# Side-chain swaps in a minibinder against a DA1-like domain protein

The binder covers an exposed, threonine-rich β-strand of the target, along with neighbouring loops and helices bearing histidines and acidic residues. The target is a Protein DA1-like domain-containing protein from Oceanospirillales, and the sequence shown may be one domain of it. All structures and binding changes here are computed by a model, not measured.

Target sequence: MQYPDGVVICNRCSLNGVSSQERADSIAAEMRSALASVGLKLNSTQTPVKLCARDELNDASHHDFHENHPILGVTRTTITHQKGRVLARNFDCILIQINLPEEHFRTVMIHELTHAWFFYNYYENLPLNVEEGMCVLMEYIWLKNLDTKDAEFRRKQIELSTDPIYGDGFREAKESLKYMPLTSLLEFIKEKKKFPGRWSSFFYS

Starting binder, 79 residues: RYERISIIVDEVENEGGRRFLLIVKYDEDDPDAPVEVTLIDLDTGETTVKRYPRAGSDDDDAEAELLHAIRLLREEGLI

Co-folded model of the target and the binder:
């Protein structure tokens, strides 16, 4: 089947997709454990997940600078201000397209959970390419642990993406790991709001 | 995809000393979506909801959105 915005889910894939809340929550727990294994810990109650139809997901997302990258997941947060100060920071939910194949659902889930981790750890005002690039990097790291043909295909799609936010952001994030380990990279982008260059690791070690 | 909602809650006063509660809500990640402005008269409880264009600042600055909303409400005579 094909949606008006160009998203395609094959009929066979949708018959075997993630369609129950119980299965979505189980996969979320697995992907939180995967993030925790690389130091990105999230509480199970911090990241409520909701499965959405295509139309509902399009209403919750916007395509201005993402027209070449279909939106299958959204992390929604709310920050309340009063008298020039932040009064409250709330994590609202993660929205994910219903009926995605399980391996694809896992990659979307870890991407959105990475946004959640940034929110809960006060990574504020990241440039879009930095935040989304890091989220795609986490997808890629997860996919490298898998031996399936679907995982190989998705790794290649990530590598080949020409999207200036998700594709270029991923390549910069991956290149940054040549200069410093993930924990140092996370600290660097939090402070500098950009990816490091080759010489940046010398001063940030 | 990130969807970051900002809500501003402040009190405003018109030239006559009448006080209002002002709630300004907008999506930081969609500059084309309108700002939703709720104005509550603190004496009567009367509530007005308006939708305005974003302030158009290069920075996503809550203060800029608040001041923009106040200016528009005044131009319409609502405060």
């Amino acid at each position: 089947m094909q949606y008006p915005d160009g998203v395609v889910i094959c009929n066979r894939c949708s018959l075997n997709g993630v369609s129950s809340q119980e299965r979505a929550d189980s996969i979320a727990a697995e992907m939180r454990s995967a993030l925790a294994s690389v130091g990105l810990k999230l509480n199970s109650t911090q990241t409520p997940v909701k499965l959405c139809a295509r139309d509902e997901l399009n209403d919750a997302s916007h395509h201005d600078f993402h027209e070449n990258h279909p939106i299958l997941g959204v992390t929604r947060t709310t920050i309340t201000h009063q008298k020039g100060r932040v009064l409250a920071r709330n994590f609202d939910c993660i929205l994910i397209q219903i009926n995605l194949p399980e391996e694809h659902f896992r990659t979307v889930m870890i991407h959105e959970l990475t946004h959640a981790w940034f929110f809960y750890n006060y990574y504020e005002n990241l440039p879009l390419n930095v935040e989304e690039g890091m989220c795609v990097l986490m997808e890629y790291i997860w996919l490298k642990n898998l031996d399936t043909k679907d995982a190989e295909f998705r790794r290649k799609q990530i590598e080949l993406s020409t999207d200036p936010i998700y594709g270029d952001g991923f390549r910069e994030a991956k290149e940054s790991l040549k200069y410093m380990p993930l924990t140092s990279l996370l600290e660097f982008i939090k402070e500098k709001k950009k990816f490091p260059g080759r010489w940046s690791s010398f001063f940030y070690s | 995809r990130y969807e970051r909602i900002s809500i501003i809650v402040d009190e405003v006063e018109n030239e006559g000393g009448r006080r209002f509660l002002l709630i300004v809500k907008y999506d930081e990640d969609d500059p084309d979506a309108p700002v939703e402005v709720t104005l509550i008269d603190l004496d009567t409880g009367e509530t007005t909801v308006k939708r305005y264009p974003r302030a158009g600042s290069d920075d996503d600055d809550a203060e800029a959105e608040l001041l923009h909303a106040i200016r528009l409400l005044r131009e319409e005579g609502l405060i």

The binder's first strand pairs with the target strand from G73 to H81 through backbone hydrogen bonds. Each candidate is made from, and compared with, the best design so far, called the incumbent. Swaps always refer to binder residues.

## Candidate 1: A62S

A62S leaves predicted affinity about level. Binder A62, in the first helix, rests against target H81, whereas the more polar serine only grazes it. Binder I8 and D30 lose their packing on target H81 and H62 respectively, while binder R1 gains a salt bridge to target D64. These shifts may offset one another, and alanine stays.

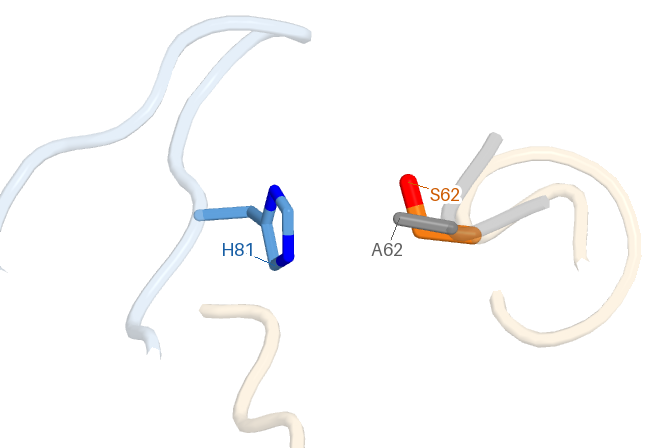
A62S beside target H81, with the old side chain in gray, the new one in orange and target residues in blue. These views use one predicted model apiece and draw its polar contacts as dashes; only those that persist from model to model count as bonds in the text.

## Candidate 2: I8V

With I8V, the design scores about the same as the incumbent. The shorter valine still reaches target H81 from the first strand, although binder D10 loses its hydrogen bond to the backbone of target K83. Isoleucine is retained.

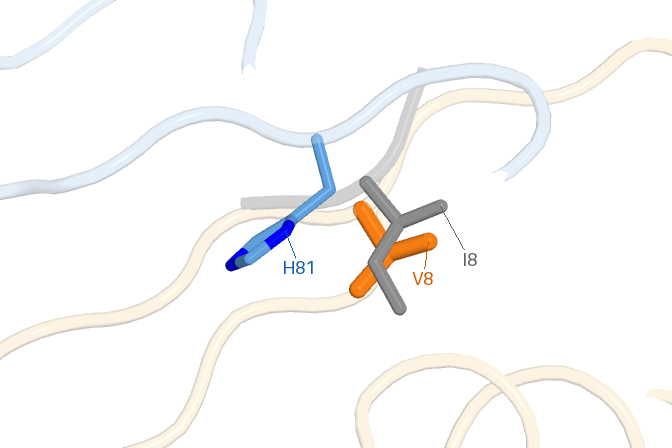
I8V with target H81.

## Candidate 3: E36T

E36T is about as likely to bind as the incumbent, by the model. Neither side chain makes a lasting target contact from the third strand. A backbone hydrogen bond appears between binder Y2 and target E132 without evident benefit, and the swap is dropped.

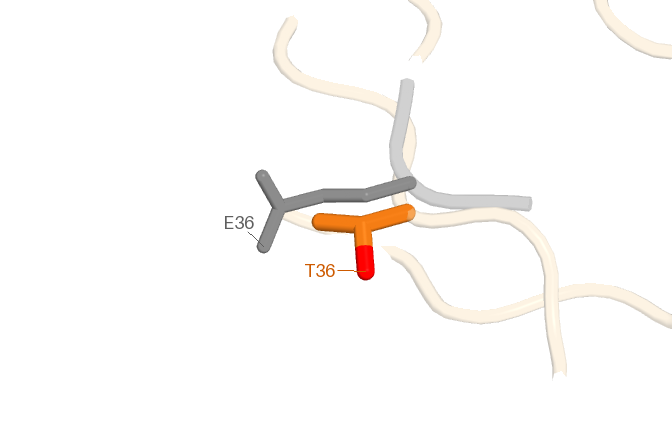
E36T, with no target residue near enough to draw.

## Candidate 4: R1L

Predicted affinity holds steady with R1L. At the start of the first strand, leucine keeps arginine's packing on target I71 and V74 and its backbone bonds to G73, T75 and E112, and adds contact with S61. Binder E3 stops packing against target R76. The positive charge seems dispensable, but the incumbent stands.

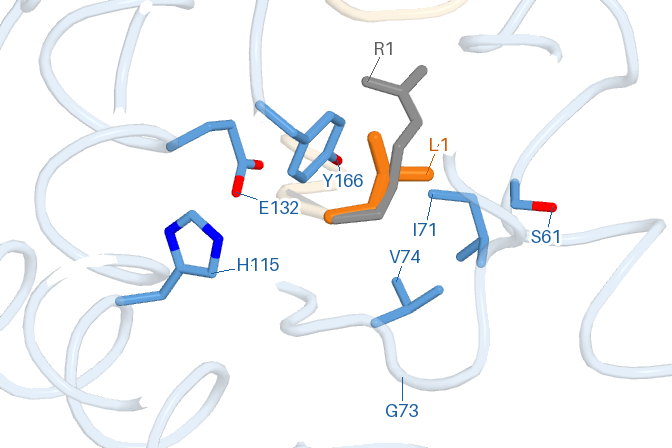
R1L among target S61, I71, G73, V74, H115, E132 and Y166.

## Candidate 5: I7S

Predicted affinity falls with I7S. In the paired strand, isoleucine lies across target T78 and T80. Serine keeps the backbone bonds to target I79 and H81 and still touches T80, but no longer reaches T78. Binder I8, D10 and D30 also lose contacts, despite new hydrogen bonds at binder Y2.

A branched hydrophobic side chain favours strand geometry and can cover threonine methyl groups, so serine probably gives up both advantages. I7 stays.

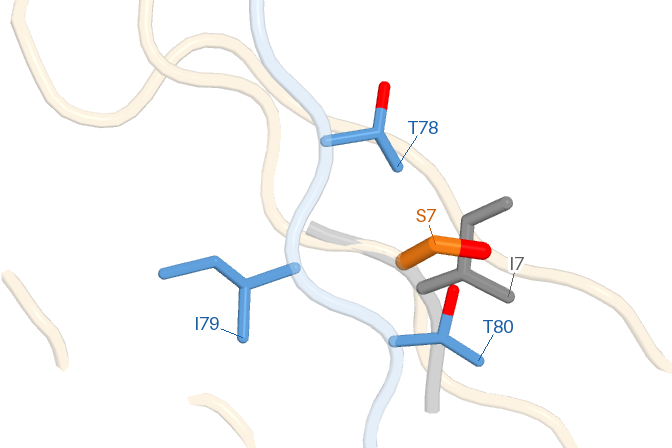
I7S opposite target T78, I79 and T80.

## Candidate 6: Y2H

Y2H scores above the incumbent. Tyrosine, near the start of the first strand, packs against target T75, T77, H115 and E131. Histidine keeps the packing on T75, T77 and H115 and forms hydrogen bonds to T77 and E131. Binder R1 also gains a backbone hydrogen bond to target H115.

The smaller ring, whose nitrogens can donate and accept hydrogen bonds, plausibly suits this polar site better. This design becomes the incumbent.

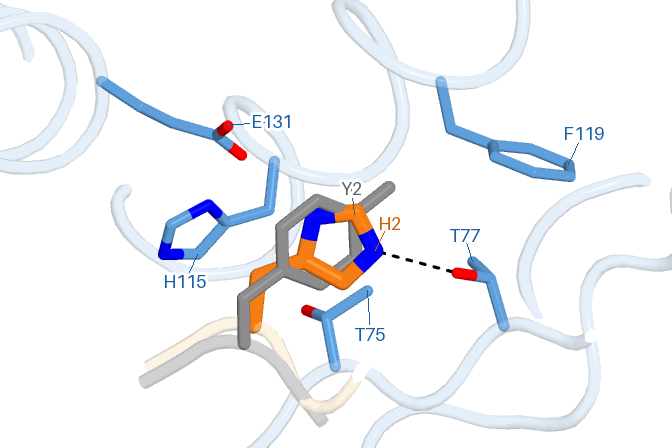
Y2H among target T75, T77, H115, F119 and E131.

## Candidate 7: D10T and D30T

Together, D10T and D30T make the design less likely to bind, by the model. At the end of the first strand, threonine loses D10's hydrogen bond to the backbone of target K83. In a binder loop, T30 still leans on target H62 but lacks D30's hydrogen bond to it.

The combined loss may matter, although the K83 bond also vanished with I8V at no clear cost. Neither swap can be blamed alone, and both aspartates remain.

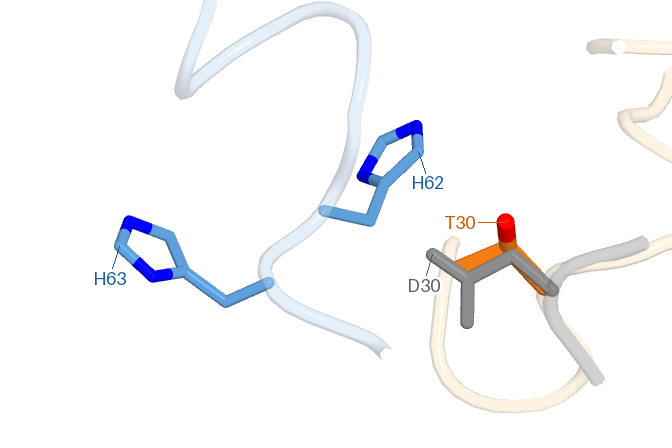
D30T near target H62 and H63.

## Candidate 8: R4V and D32N

R4V with D32N brings no clear change in predicted affinity. In the incumbent, first-strand R4 forms a salt bridge with target E131, while valine only brushes target T77 and I79. Binder loop position 32 has no stable contact either way. The salt bridge appears dispensable in this pairing, and neither swap is kept.

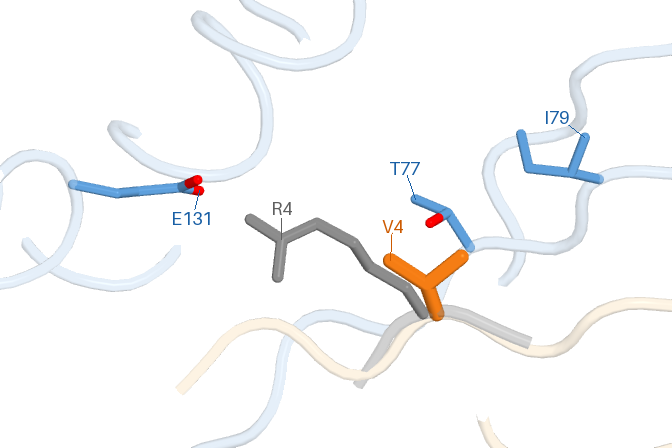
R4V near target T77, I79 and E131.

## Candidate 9: D43E

D43E scores on a par with the incumbent. This binder loop residue keeps its charge and remains unengaged with the target. Binder R1 picks up contact with target H63 to no apparent effect, and the incumbent is unchanged.

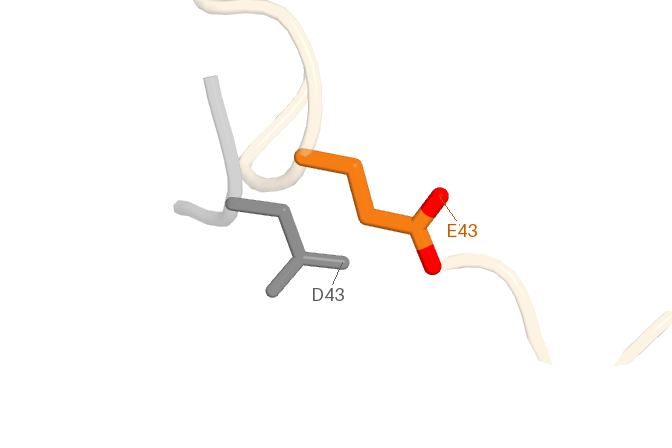
D43E, with no target residue within drawing range.

## Candidate 10: D32E

Predicted affinity is essentially unchanged by D32E. Lengthening this acidic loop side chain creates no persistent target contact, so aspartate stays.

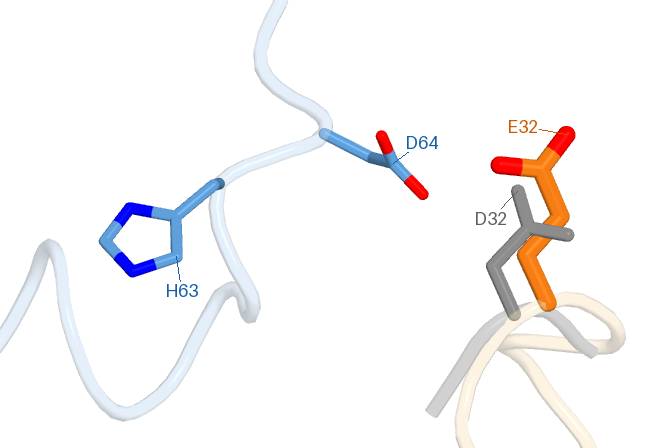
D32E with target H63 and D64.

## Candidate 11: D27E and A62P

Predicted affinity rises with D27E and A62P. Position 27, in the binder's second strand, has no lasting target contact before or after. Proline in the first helix sits against target H81, as alanine did, and binder D30 loses its hydrogen bond to target H62.

These contacts do not explain the gain. Proline might stiffen the local backbone or fit the histidine ring more snugly, but the swaps are not tested separately. Both are carried into the new incumbent.

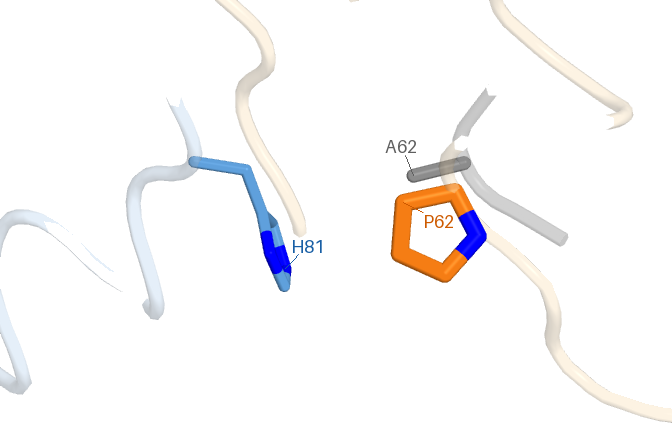
A62P against target H81.

## Candidate 12: R1L and I5T

The design carrying R1L and I5T scores level with the incumbent. Leucine trades R1's salt bridge with target D64 for packing on target S61, D64 and V74, keeps contact with I71, and loses the backbone bond to G73. In the middle of the paired strand, threonine preserves I5's backbone bonds to target T77 and I79 and its packing on T78, perhaps because both side chains are β-branched. Neither swap is adopted.

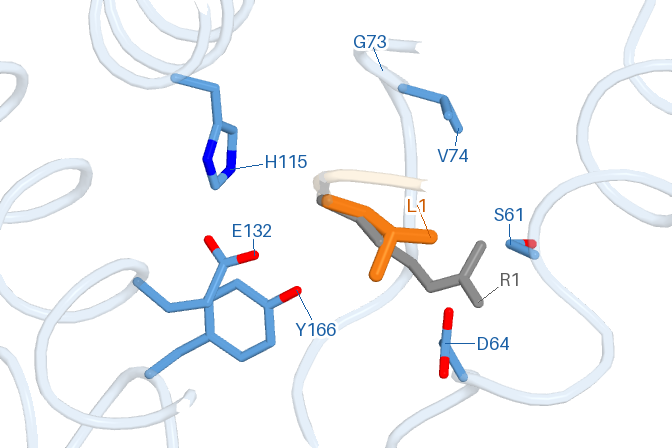
R1L among target S61, D64, G73, V74, H115, E132 and Y166.

## Candidate 13: I8V and E36I

By the model, I8V plus E36I leaves the likelihood of binding much as it was. Valine now makes only marginal contact with target H81, and binder D10 again loses its bond to target K83. Binder position 36 still does not engage the target. The incumbent remains.

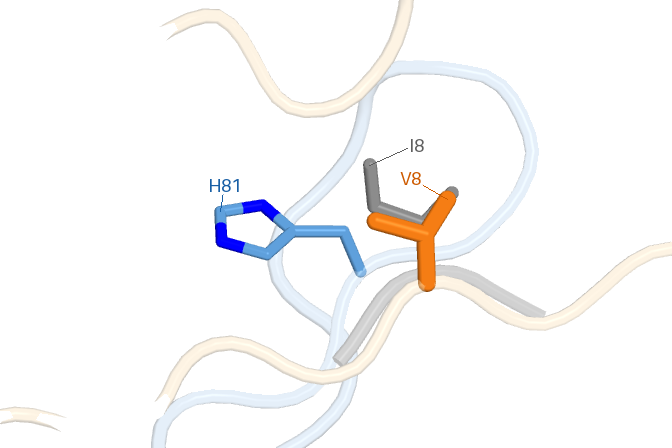
I8V beside target H81.

## Candidate 14: R1E and S6A

R1E and S6A together hardly shift predicted affinity. Glutamate loses the salt bridge to target D64 and the backbone bond to G73, but packs on target S61, H63 and I71 and keeps backbone bonds to T75, E112 and H115. First-strand S6 skims target I79 and H81, and alanine skims only I79.

Tolerance of a charge reversal suggests that position 1 contributes mainly through its backbone. Both swaps are set aside.

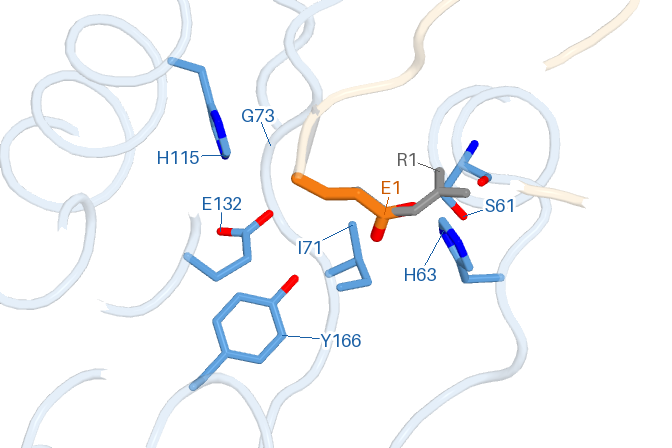
R1E among target S61, H63, I71, G73, H115, E132 and Y166.

## Candidate 15: R4F and I8Q

R4F with I8Q scores below the incumbent. Phenylalanine gives up the salt bridge to target E131 and only grazes it and T77. Glutamine keeps contact with target H81 and adds a hydrogen bond to it, but binder P62 no longer packs on H81, and binder D10 loses its bond to target K83.

Earlier candidates lost the salt bridge or the K83 bond without a clear penalty. A poorly placed aromatic ring or disturbed packing around H81 may therefore be responsible, but the two cannot be separated. R4 and I8 stay.

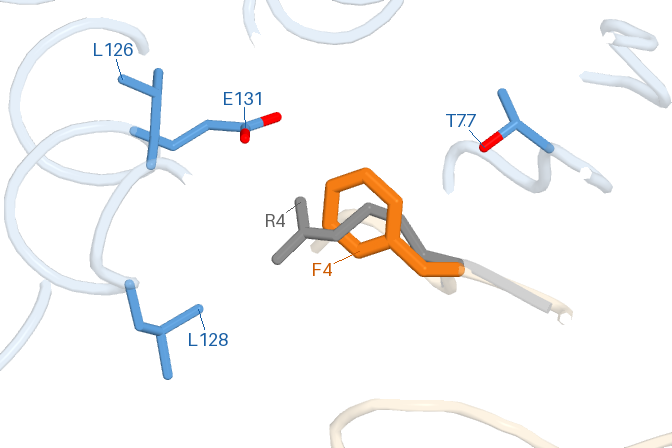
R4F near target T77, L126, L128 and E131.

## Candidate 16: T47V

T47V makes no clear difference to predicted affinity. The two similarly shaped side chains sit in the binder's fourth strand without a consistent target contact, and threonine is kept.

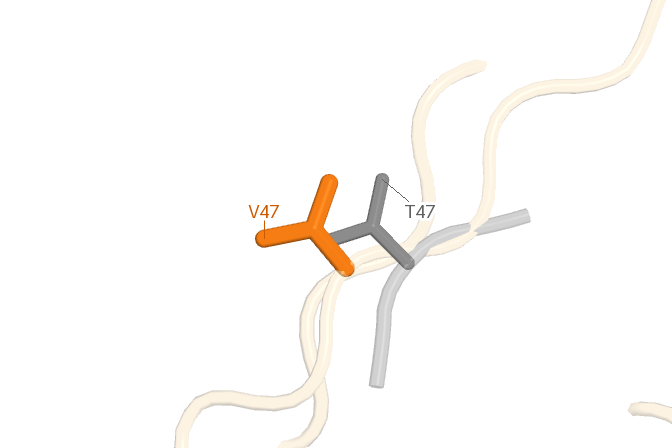
T47V, with no target residue close enough to show.

## The resulting design

The best design overall is candidate 11, which carries Y2H, D27E and A62P. Its predicted binding scores far above that of the starting design, and the model is confident in its interface.

Final binder: RHERISIIVDEVENEGGRRFLLIVKYEEDDPDAPVEVTLIDLDTGETTVKRYPRAGSDDDDPEAELLHAIRLLREEGLI

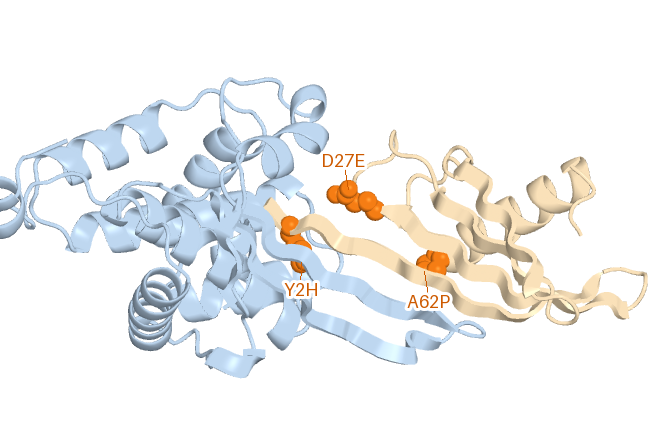
The whole final complex, with the target in pale blue, the binder in pale orange and side chains that differ from the start as orange spheres.

## What this target wants from a binder

The predictions favor a strand that pairs with target G73 to H81 through the backbones of binder positions 1, 3, 5, 7 and 9. Along it, they favor histidine over tyrosine at position 2, hydrogen bonding to target T77 and E131, and isoleucine over serine at position 7, covering target T78 and T80. Binder E3 forms a salt bridge with target R76, though no candidate tests it.

Binder position 1 accepts arginine, leucine or glutamate, and position 5 accepts a β-branched isoleucine or threonine. Isoleucine or valine serves at position 8, beside target H81. P62 also packs on that histidine, but is favored only as a pair with E27. Swaps at binder positions 32, 36, 43 and 47, which lack stable target contacts, bring no predicted gain.

The predictions argue against serine at position 7, D10T combined with D30T, and R4F combined with I8Q. Binder D30 ends up close to the like-charged target D64, a possible repulsion that no candidate examines in isolation.